Student: The target is small ribosomal subunit protein bS18 from Actinomycetota.

Target sequence: MAKKQQPRRRTGPSTAPGRRKSCHFCRDKVSEIDYKNIAQLRRYISEKGKIRSRRITGACRRHQIQVAAAVKRAREMALLPYVG

Starting antibody Fv: VH: QVQLTESGPGLVAPSQSLSITCTVSGFLLRLSNIHWVRQPPGKGLEWLVVILRDGDKEYNSALKSRLSISKDNSKSQVFLKMNSLQTDDTAMYYCARGLLMDYWGQGTTLTVSS VL: DIELTQSPATLSVTPGDSVSLSCRASQSISDMFHWYQQKSHESPRLLIKYASTLESGIPSRFSGSGSGTDFTLSINSVETEDFGMYFCQQNYRVKVTFGGGTKLEIK

Co-folded model of the target and the binder:
């Protein structure tokens, strides 16, 4: 994949360069979020079971979407509770 | 009422394989995660394996090469196989339901003896 | 794998005493930590979930505390039916381990 020679400025919320660099999933080079990592997923849900917003999680848009998918899968697998 | 019942051979010679069955009732196996846990006489609990509702699995790393697990949702049964048995595999074998193992069977004893 | 180390191995007490059992994890597991009781000739029973939440039907003399690596089960005023084995358990990433157990016995 060709590298850009300078930082890109995007108006989109999830692809801003600074937000990617501050996302701990990006810092740890996480490519996919595992639904079996239930302790990690629990940190991204509130006491009422809603997925915390990106402002709170600090995750980039890509990883936030993956967190949401992993939480949904973990609930379907009875590894996390639904809202309760 | 939720019930889990283990059944197995009782006595097996060394080097042979264990096959034990967990039969469940009072809930749908298809929607459930089932664990196997063993306990040697007078000793602690050792987790073996879980089969998740979609068939995905996680194993005790030390025993993975000797374990296999499967299930038949239509029969409400989970099957555990353990190969290459030795005398230190003698234990009570339990199945348990759910992430928190809030329901346990009564266990079935396996003795590995020559 | 995440190891759980329970201490002491045995506690000898008189009914009415208050006791604490310890369990230490080899790495942080947040609150993905649970306590089980096993009486003689019985299957284990879930006692405390998520470090500090009492399971339904468990007497209030039991309590749990801790997070991260250090966890404690407390029994306020031990009763005769409390004697038996106590196991800690972690399920941090679905894979489960149990501690080696603490035997609570009558002095």

Tutor: All structures and binding effects here are computed estimates, untested by experiment.

Student: Numbering each chain sequentially, how would VL Tyr92Ala change engagement with the target?

Tutor: It greatly strengthens predicted engagement and becomes the reference. The starting design has no reliable pose, whereas Ala92, in CDR-L3, forms backbone-to-backbone hydrogen bonds with target Ile38 and Ala39. The tyrosine ring may have kept these backbones apart.

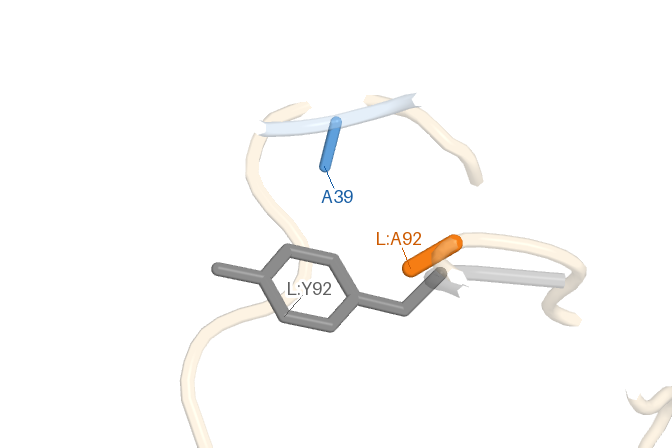
VL Tyr92Ala beside target Ala39, with the old side chain gray, the new one orange and the target blue. The close-ups each come from a single predicted structure, whose polar contacts are dashed; the text goes by what most predictions agree on, which may be fewer bonds.

Student: Which binds more tightly, VH Leu52Ile or the reference?

Tutor: The reference, in the predictions. Either residue at this CDR-H2 position rests against target Met77, but VL Val94 loses contact with target Ile38. Isoleucine branches nearer the backbone, which may shift the fit.

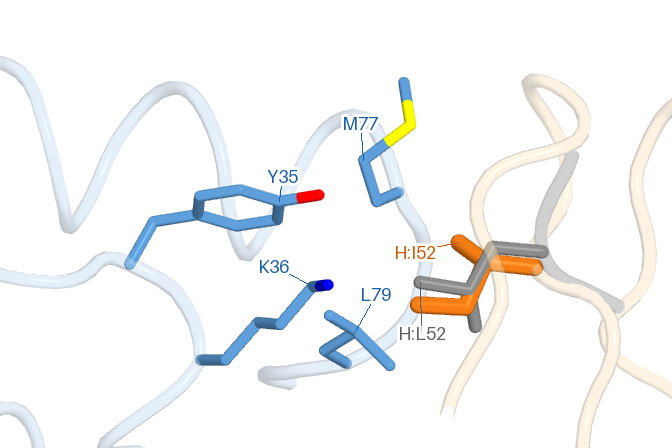
VH Leu52Ile with target Tyr35, Lys36, Met77 and Leu79.

Student: Is VH Asp54Thr likely to hurt the interaction?

Tutor: Yes, it is predicted to. Threonine keeps this CDR-H2 position against target Met77 but cannot form aspartate's salt bridge to Arg73. VH Asp56 also loses its bridge to target Lys36, and VH Arg53 its packing on Glu76. The uncompensated losses probably add up.

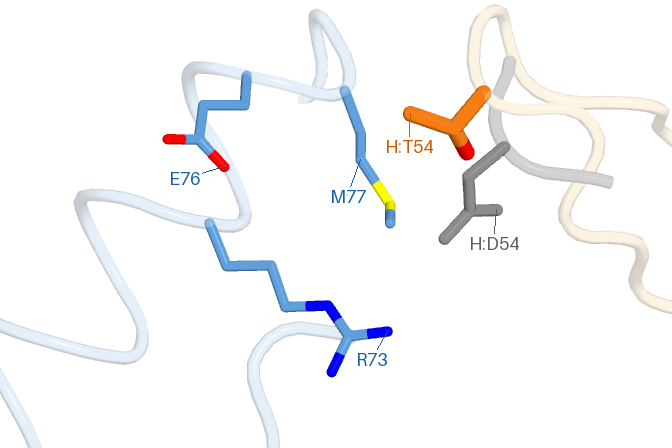
VH Asp54Thr with target Arg73, Glu76 and Met77.

Student: Could VH Arg53Trp boost affinity?

Tutor: No, predicted binding falls sharply. Arg53, in CDR-H2, hydrogen-bonds to the backbone of target Glu76 and lies against Glu76 and Met77. With tryptophan, no dependable pose emerges, perhaps because the broad, rigid ring does not fit.

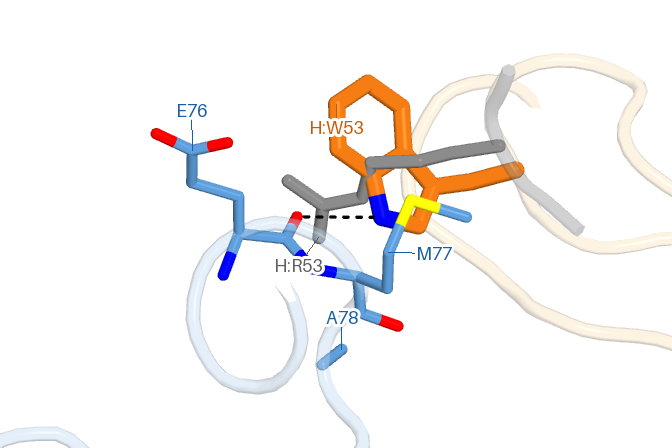
VH Arg53Trp with target Glu76, Met77 and Ala78.

Student: Does VL Ser30Thr + Arg93Gly bring stronger binding?

Tutor: No, modelled binding weakens. In CDR-L1, threonine only grazes target Ala39, as serine does. In CDR-L3, glycine gives up arginine's packing on target Asn37 and merely brushes Lys36 and Ile38. VL Val94 gains a backbone hydrogen bond to Lys36 but leaves Ile38. Lost packing may be the cost, though neither change is isolated.

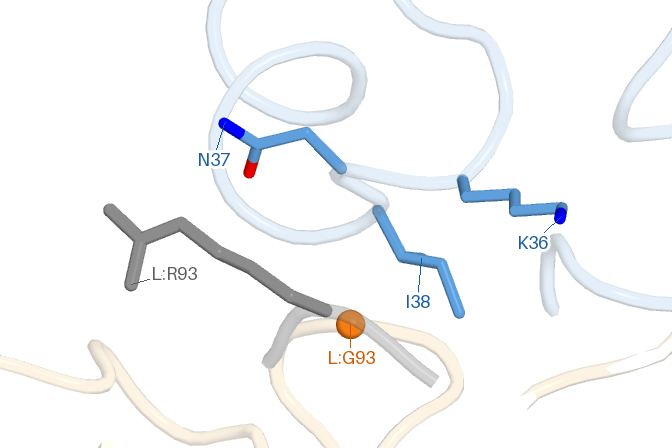
VL Arg93Gly with target Lys36, Asn37 and Ile38.

Student: How would VH Asp56Leu + VL Ala92Gln affect engagement?

Tutor: It weakens predicted engagement. Asp56, in CDR-H2, hydrogen-bonds to target Tyr35 and pairs with Lys36; nonpolar leucine does neither. Gln92 keeps the backbone bonds and adds packing on target Ala39, while VH Arg53 reaches Ala78 and VL Val94 bonds to Lys36. Losing the aspartate plausibly outweighs these gains, but the changes come together.

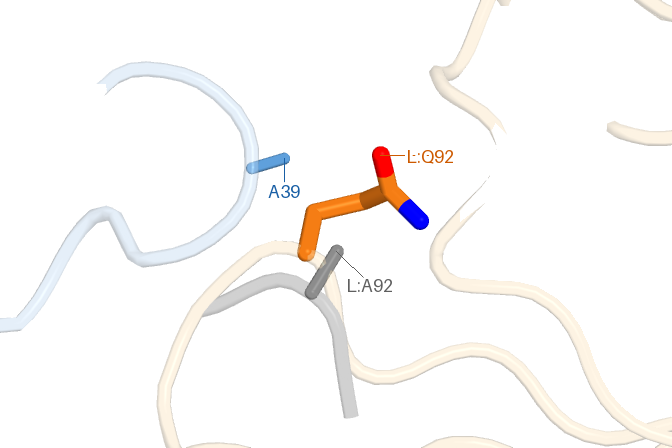
VL Ala92Gln beside target Ala39.

Student: Between VH Glu58Tyr and the reference, which binds more tightly?

Tutor: The reference, by a wide predicted margin. Tyrosine still lies against target Lys36 but lacks this CDR-H2 glutamate's salt bridge. VH Asp56 also loses its bonds to Tyr35 and Lys36, and VL Val94 leaves Ile38. With both acidic partners gone, the lysine's charge is probably poorly satisfied.

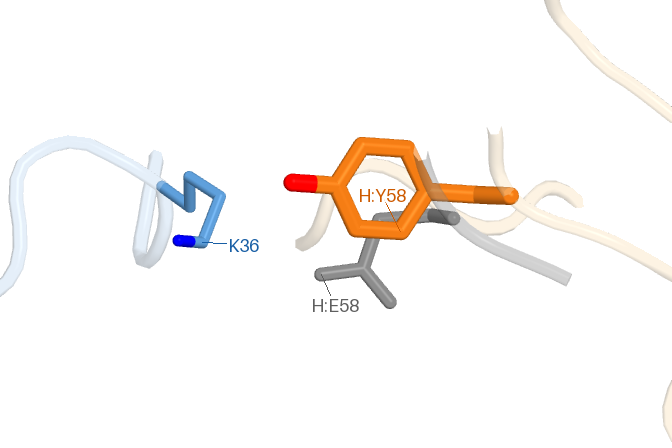
VH Glu58Tyr beside target Lys36.

Student: Would VL Ser30Phe hurt the interaction?

Tutor: No, it is expected to help, and it joins Ala92 in the reference. Serine hardly reaches target Ala39, whereas phenylalanine packs against Arg42 and Arg43 on the same helix. An aromatic face suits arginine's long chain and flat, charged tip.

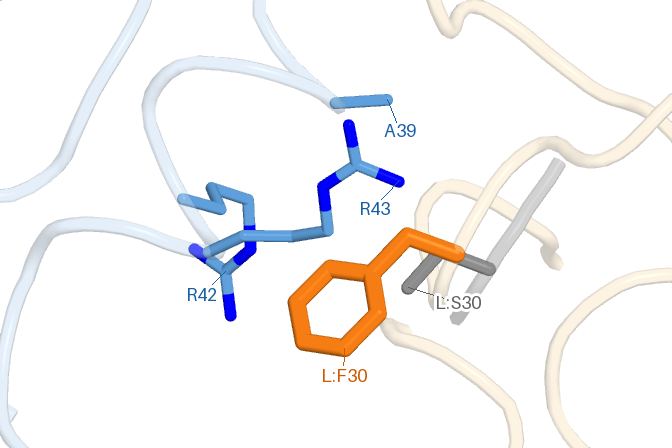
VL Ser30Phe with target Ala39, Arg42 and Arg43.

Student: Could VH Arg53Pro raise affinity?

Tutor: No, predicted binding stays about level, so the reference stands. Proline keeps target Met77 but drops the contacts with Glu76. VH Asn33 gains a hydrogen bond to the target's Ala78 backbone, while VH Leu52 leaves Met77. Gains and losses seem to cancel, suggesting the arginine is dispensable.

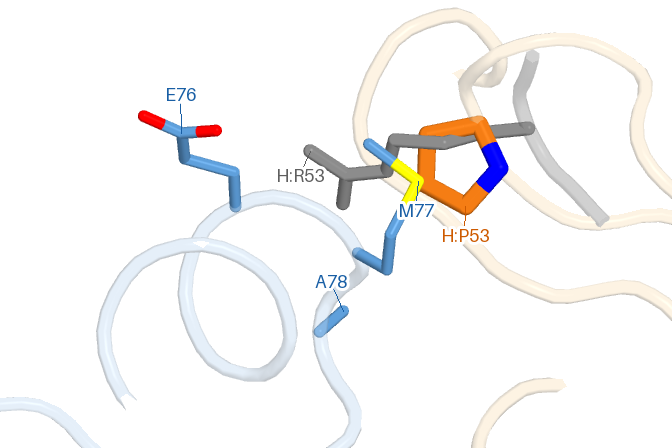
VH Arg53Pro with target Glu76, Met77 and Ala78.

Student: Does VH Leu99Trp give stronger binding than the reference?

Tutor: No, computed binding weakens. Both residues at this CDR-H3 position touch target Leu79, but VL Val94 loses its packing on Ile38 and Leu79, gaining only a backbone bond to Lys36. The larger ring may crowd valine off this hydrophobic patch.

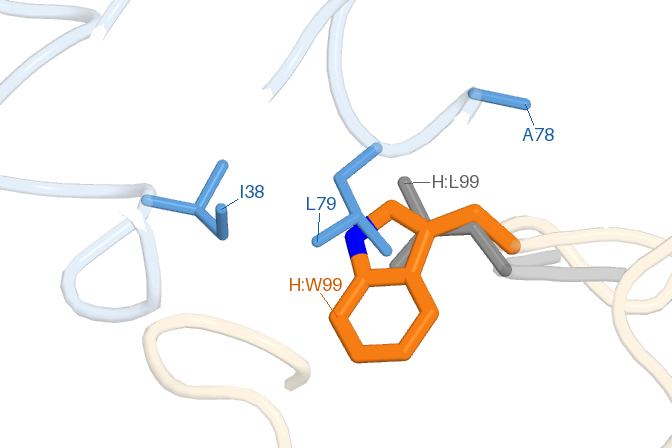
VH Leu99Trp with target Ile38, Ala78 and Leu79.

Student: What would VH Asp54Met + VL Tyr50Gln do to engagement?

Tutor: Predicted engagement weakens. Methionine keeps target Met77 but loses the Arg73 salt bridge. VH Asp56 switches from Lys36 to Arg73 and touches Met77, and VH Leu52 reaches Leu79. In CDR-L2, tyrosine's packing on target Arg42 dwindles to a glancing contact with glutamine. Either change could be responsible.

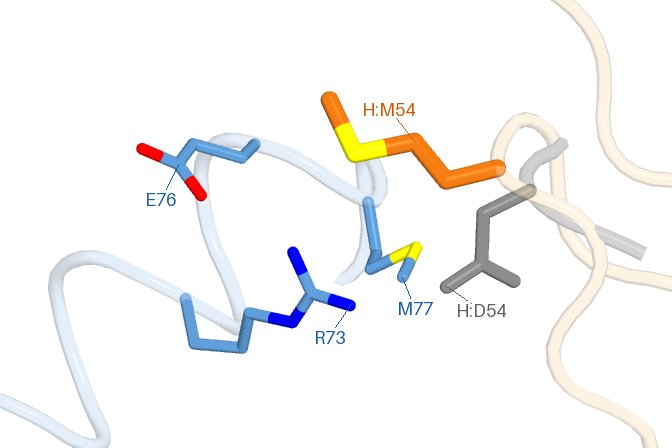
VH Asp54Met with target Arg73, Glu76 and Met77.

Student: Which is the tighter binder, VH Leu52Tyr or the reference?

Tutor: The predictions favor the reference. Tyrosine extends beyond target Met77 to Lys36 and Leu79, but VL Val94 loses Leu79. The ring may simply displace a useful neighbor, so touching more residues need not help.

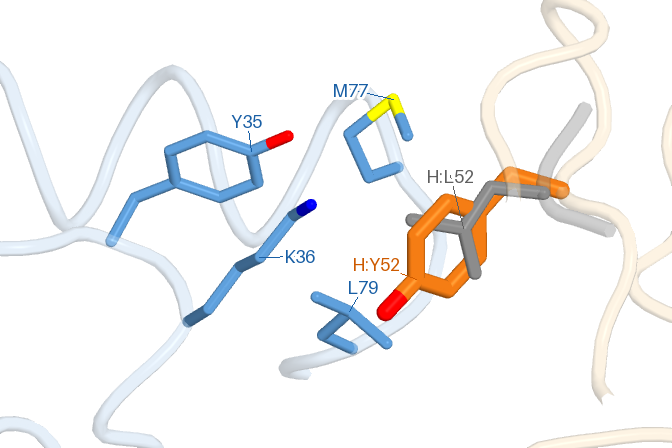
VH Leu52Tyr with target Tyr35, Lys36, Met77 and Leu79.

Student: Is VH Arg53Pro + VL Val94Leu likely to hurt?

Tutor: No, predicted binding improves, and both changes enter the reference. Leucine keeps valine's packing on target Lys36, Ile38 and Leu79 and adds a backbone hydrogen bond to Lys36. Proline again keeps only Met77. VH Asn33 bonds to the Ala78 backbone, VH Leu52 reaches Tyr35, and the VH Lys57 backbone bonds to Lys36. Since proline alone is neutral, the gain probably comes from the longer leucine, alone or through the pairing.

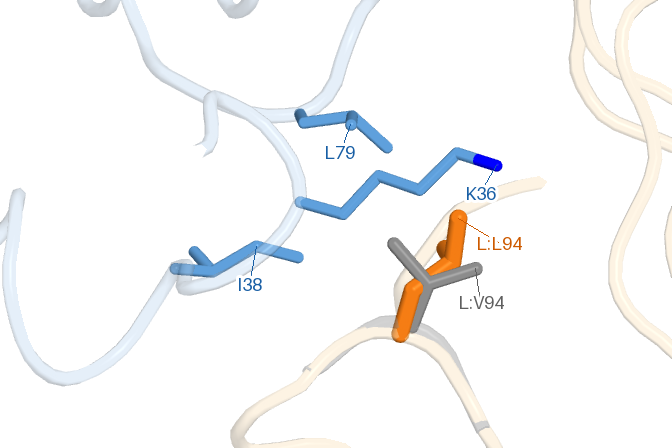
VL Val94Leu with target Lys36, Ile38 and Leu79.

Student: Could VH Asp56Trp + VL Arg93Tyr boost affinity?

Tutor: No, it is expected to reduce it. Tryptophan lies against target Lys36 but forfeits aspartate's salt bridge and Tyr35 hydrogen bond. VH Lys57 and VH Glu58 lose Lys36 too. Tyr93 preserves the packing on target Asn37, and VL Phe30 gains Ala39. The broken lysine network is the likelier cause, though it is not isolated.

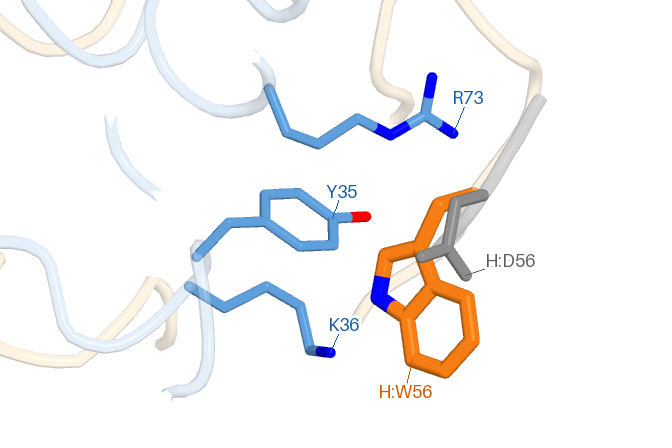
VH Asp56Trp with target Tyr35, Lys36 and Arg73.

Student: Does VH Asn33Phe + VL Phe30Arg result in stronger binding?

Tutor: No, predicted binding is far weaker, with no trustworthy pose. Asn33, in CDR-H1, hydrogen-bonds to the backbone of target Met77 and Ala78, which a phenylalanine side chain cannot do. Arg30 would bring positive charge to target Arg42 and Arg43, where the ring sits in the reference. Either or both could do the damage.

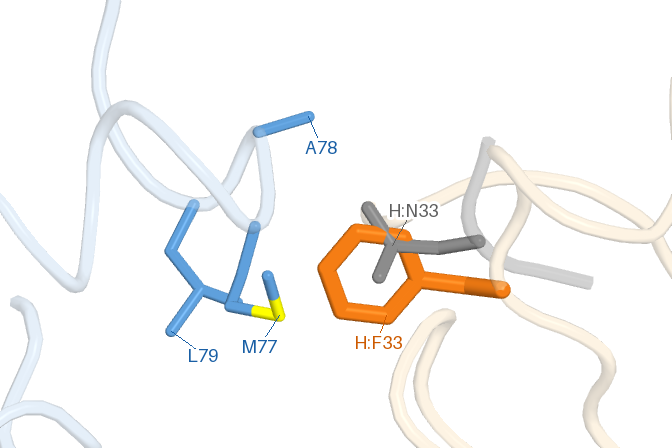
VH Asn33Phe with target Met77, Ala78 and Leu79.

Student: How would VL Tyr50His alter engagement?

Tutor: Modelled engagement is essentially unchanged, so tyrosine stays. Histidine also packs against target Arg42 and adds a hydrogen bond to it, without evident benefit. Either flat ring seems adequate.

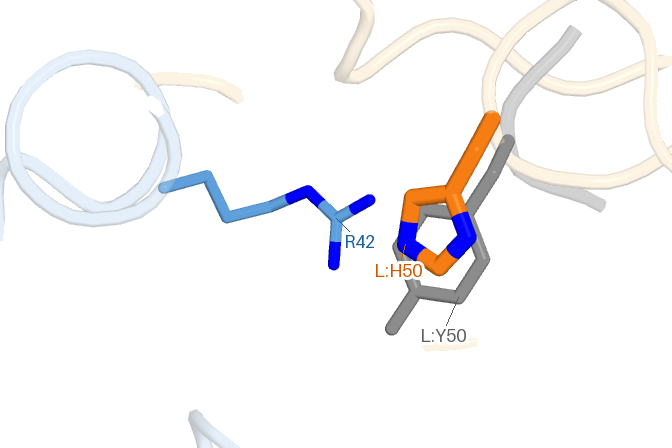
VL Tyr50His beside target Arg42.

Student: Compare VH Asp54Leu with the reference: which binds more tightly?

Tutor: Neither; they look equivalent in the predictions, and aspartate stays. Leucine keeps target Met77 but loses the Arg73 salt bridge, which VH Asp56 takes over at the expense of Lys36. Asp56 also gains Met77 and VH Leu52 gains Leu79, while VH Glu58 loses packing on Lys36 and VL Phe30 on Arg42. This handover, absent with threonine, may explain the tolerance.

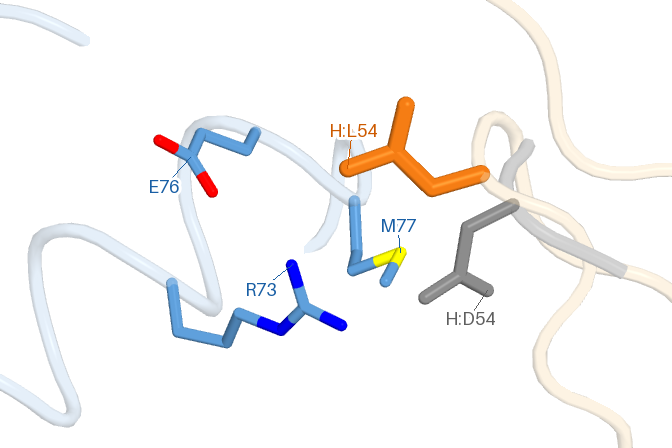
VH Asp54Leu with target Arg73, Glu76 and Met77.

Student: Which design comes out best overall?

Tutor: The one carrying VH Arg53Pro and VL Tyr92Ala + Ser30Phe + Val94Leu. It has a confidently modelled interface and far stronger predicted binding than the start.

Its sequence: VH: QVQLTESGPGLVAPSQSLSITCTVSGFLLRLSNIHWVRQPPGKGLEWLVVILPDGDKEYNSALKSRLSISKDNSKSQVFLKMNSLQTDDTAMYYCARGLLMDYWGQGTTLTVSS VL: DIELTQSPATLSVTPGDSVSLSCRASQSIFDMFHWYQQKSHESPRLLIKYASTLESGIPSRFSGSGSGTDFTLSINSVETEDFGMYFCQQNARLKVTFGGGTKLEIK

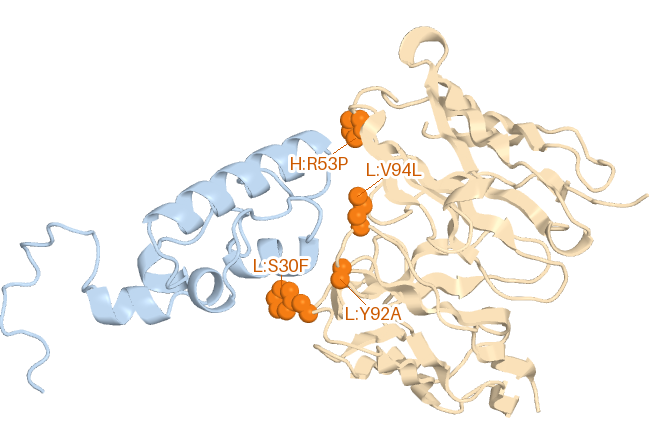
The whole final complex, with the target pale blue, the binder pale orange and side chains that differ from the start as orange spheres.

Student: What does this target want from a binder?

Tutor: The predictions favor a small residue at VL 92, apparently letting the backbone pair with target Ile38 and Ala39, where VL Met32 also packs. Around target Arg42 and Arg43, they favor rings at VL 30 and VL 50, alongside the salt bridge from VL Asp31 to Arg42.

Target Lys36 draws acidic side chains at VH 56 and VH 58. Arg73 pairs with VH Asp54, although leucine is tolerated there when Asp56 takes over. Leucines at VH 52, VH 99 and VL 94 suit the hydrophobic surface of target Met77, Leu79 and Ile38, while the small, polar VH Asn33 bonds to the backbone of Met77 and Ala78.

The predictions argue against large aromatics at VL 92 and VH 52, 53, 58 and 99, and, less cleanly because the changes are paired, at VH 33 and 56. Above all, avoid adding a contact at the price of the Lys36 salt bridges or the packing of VL 94.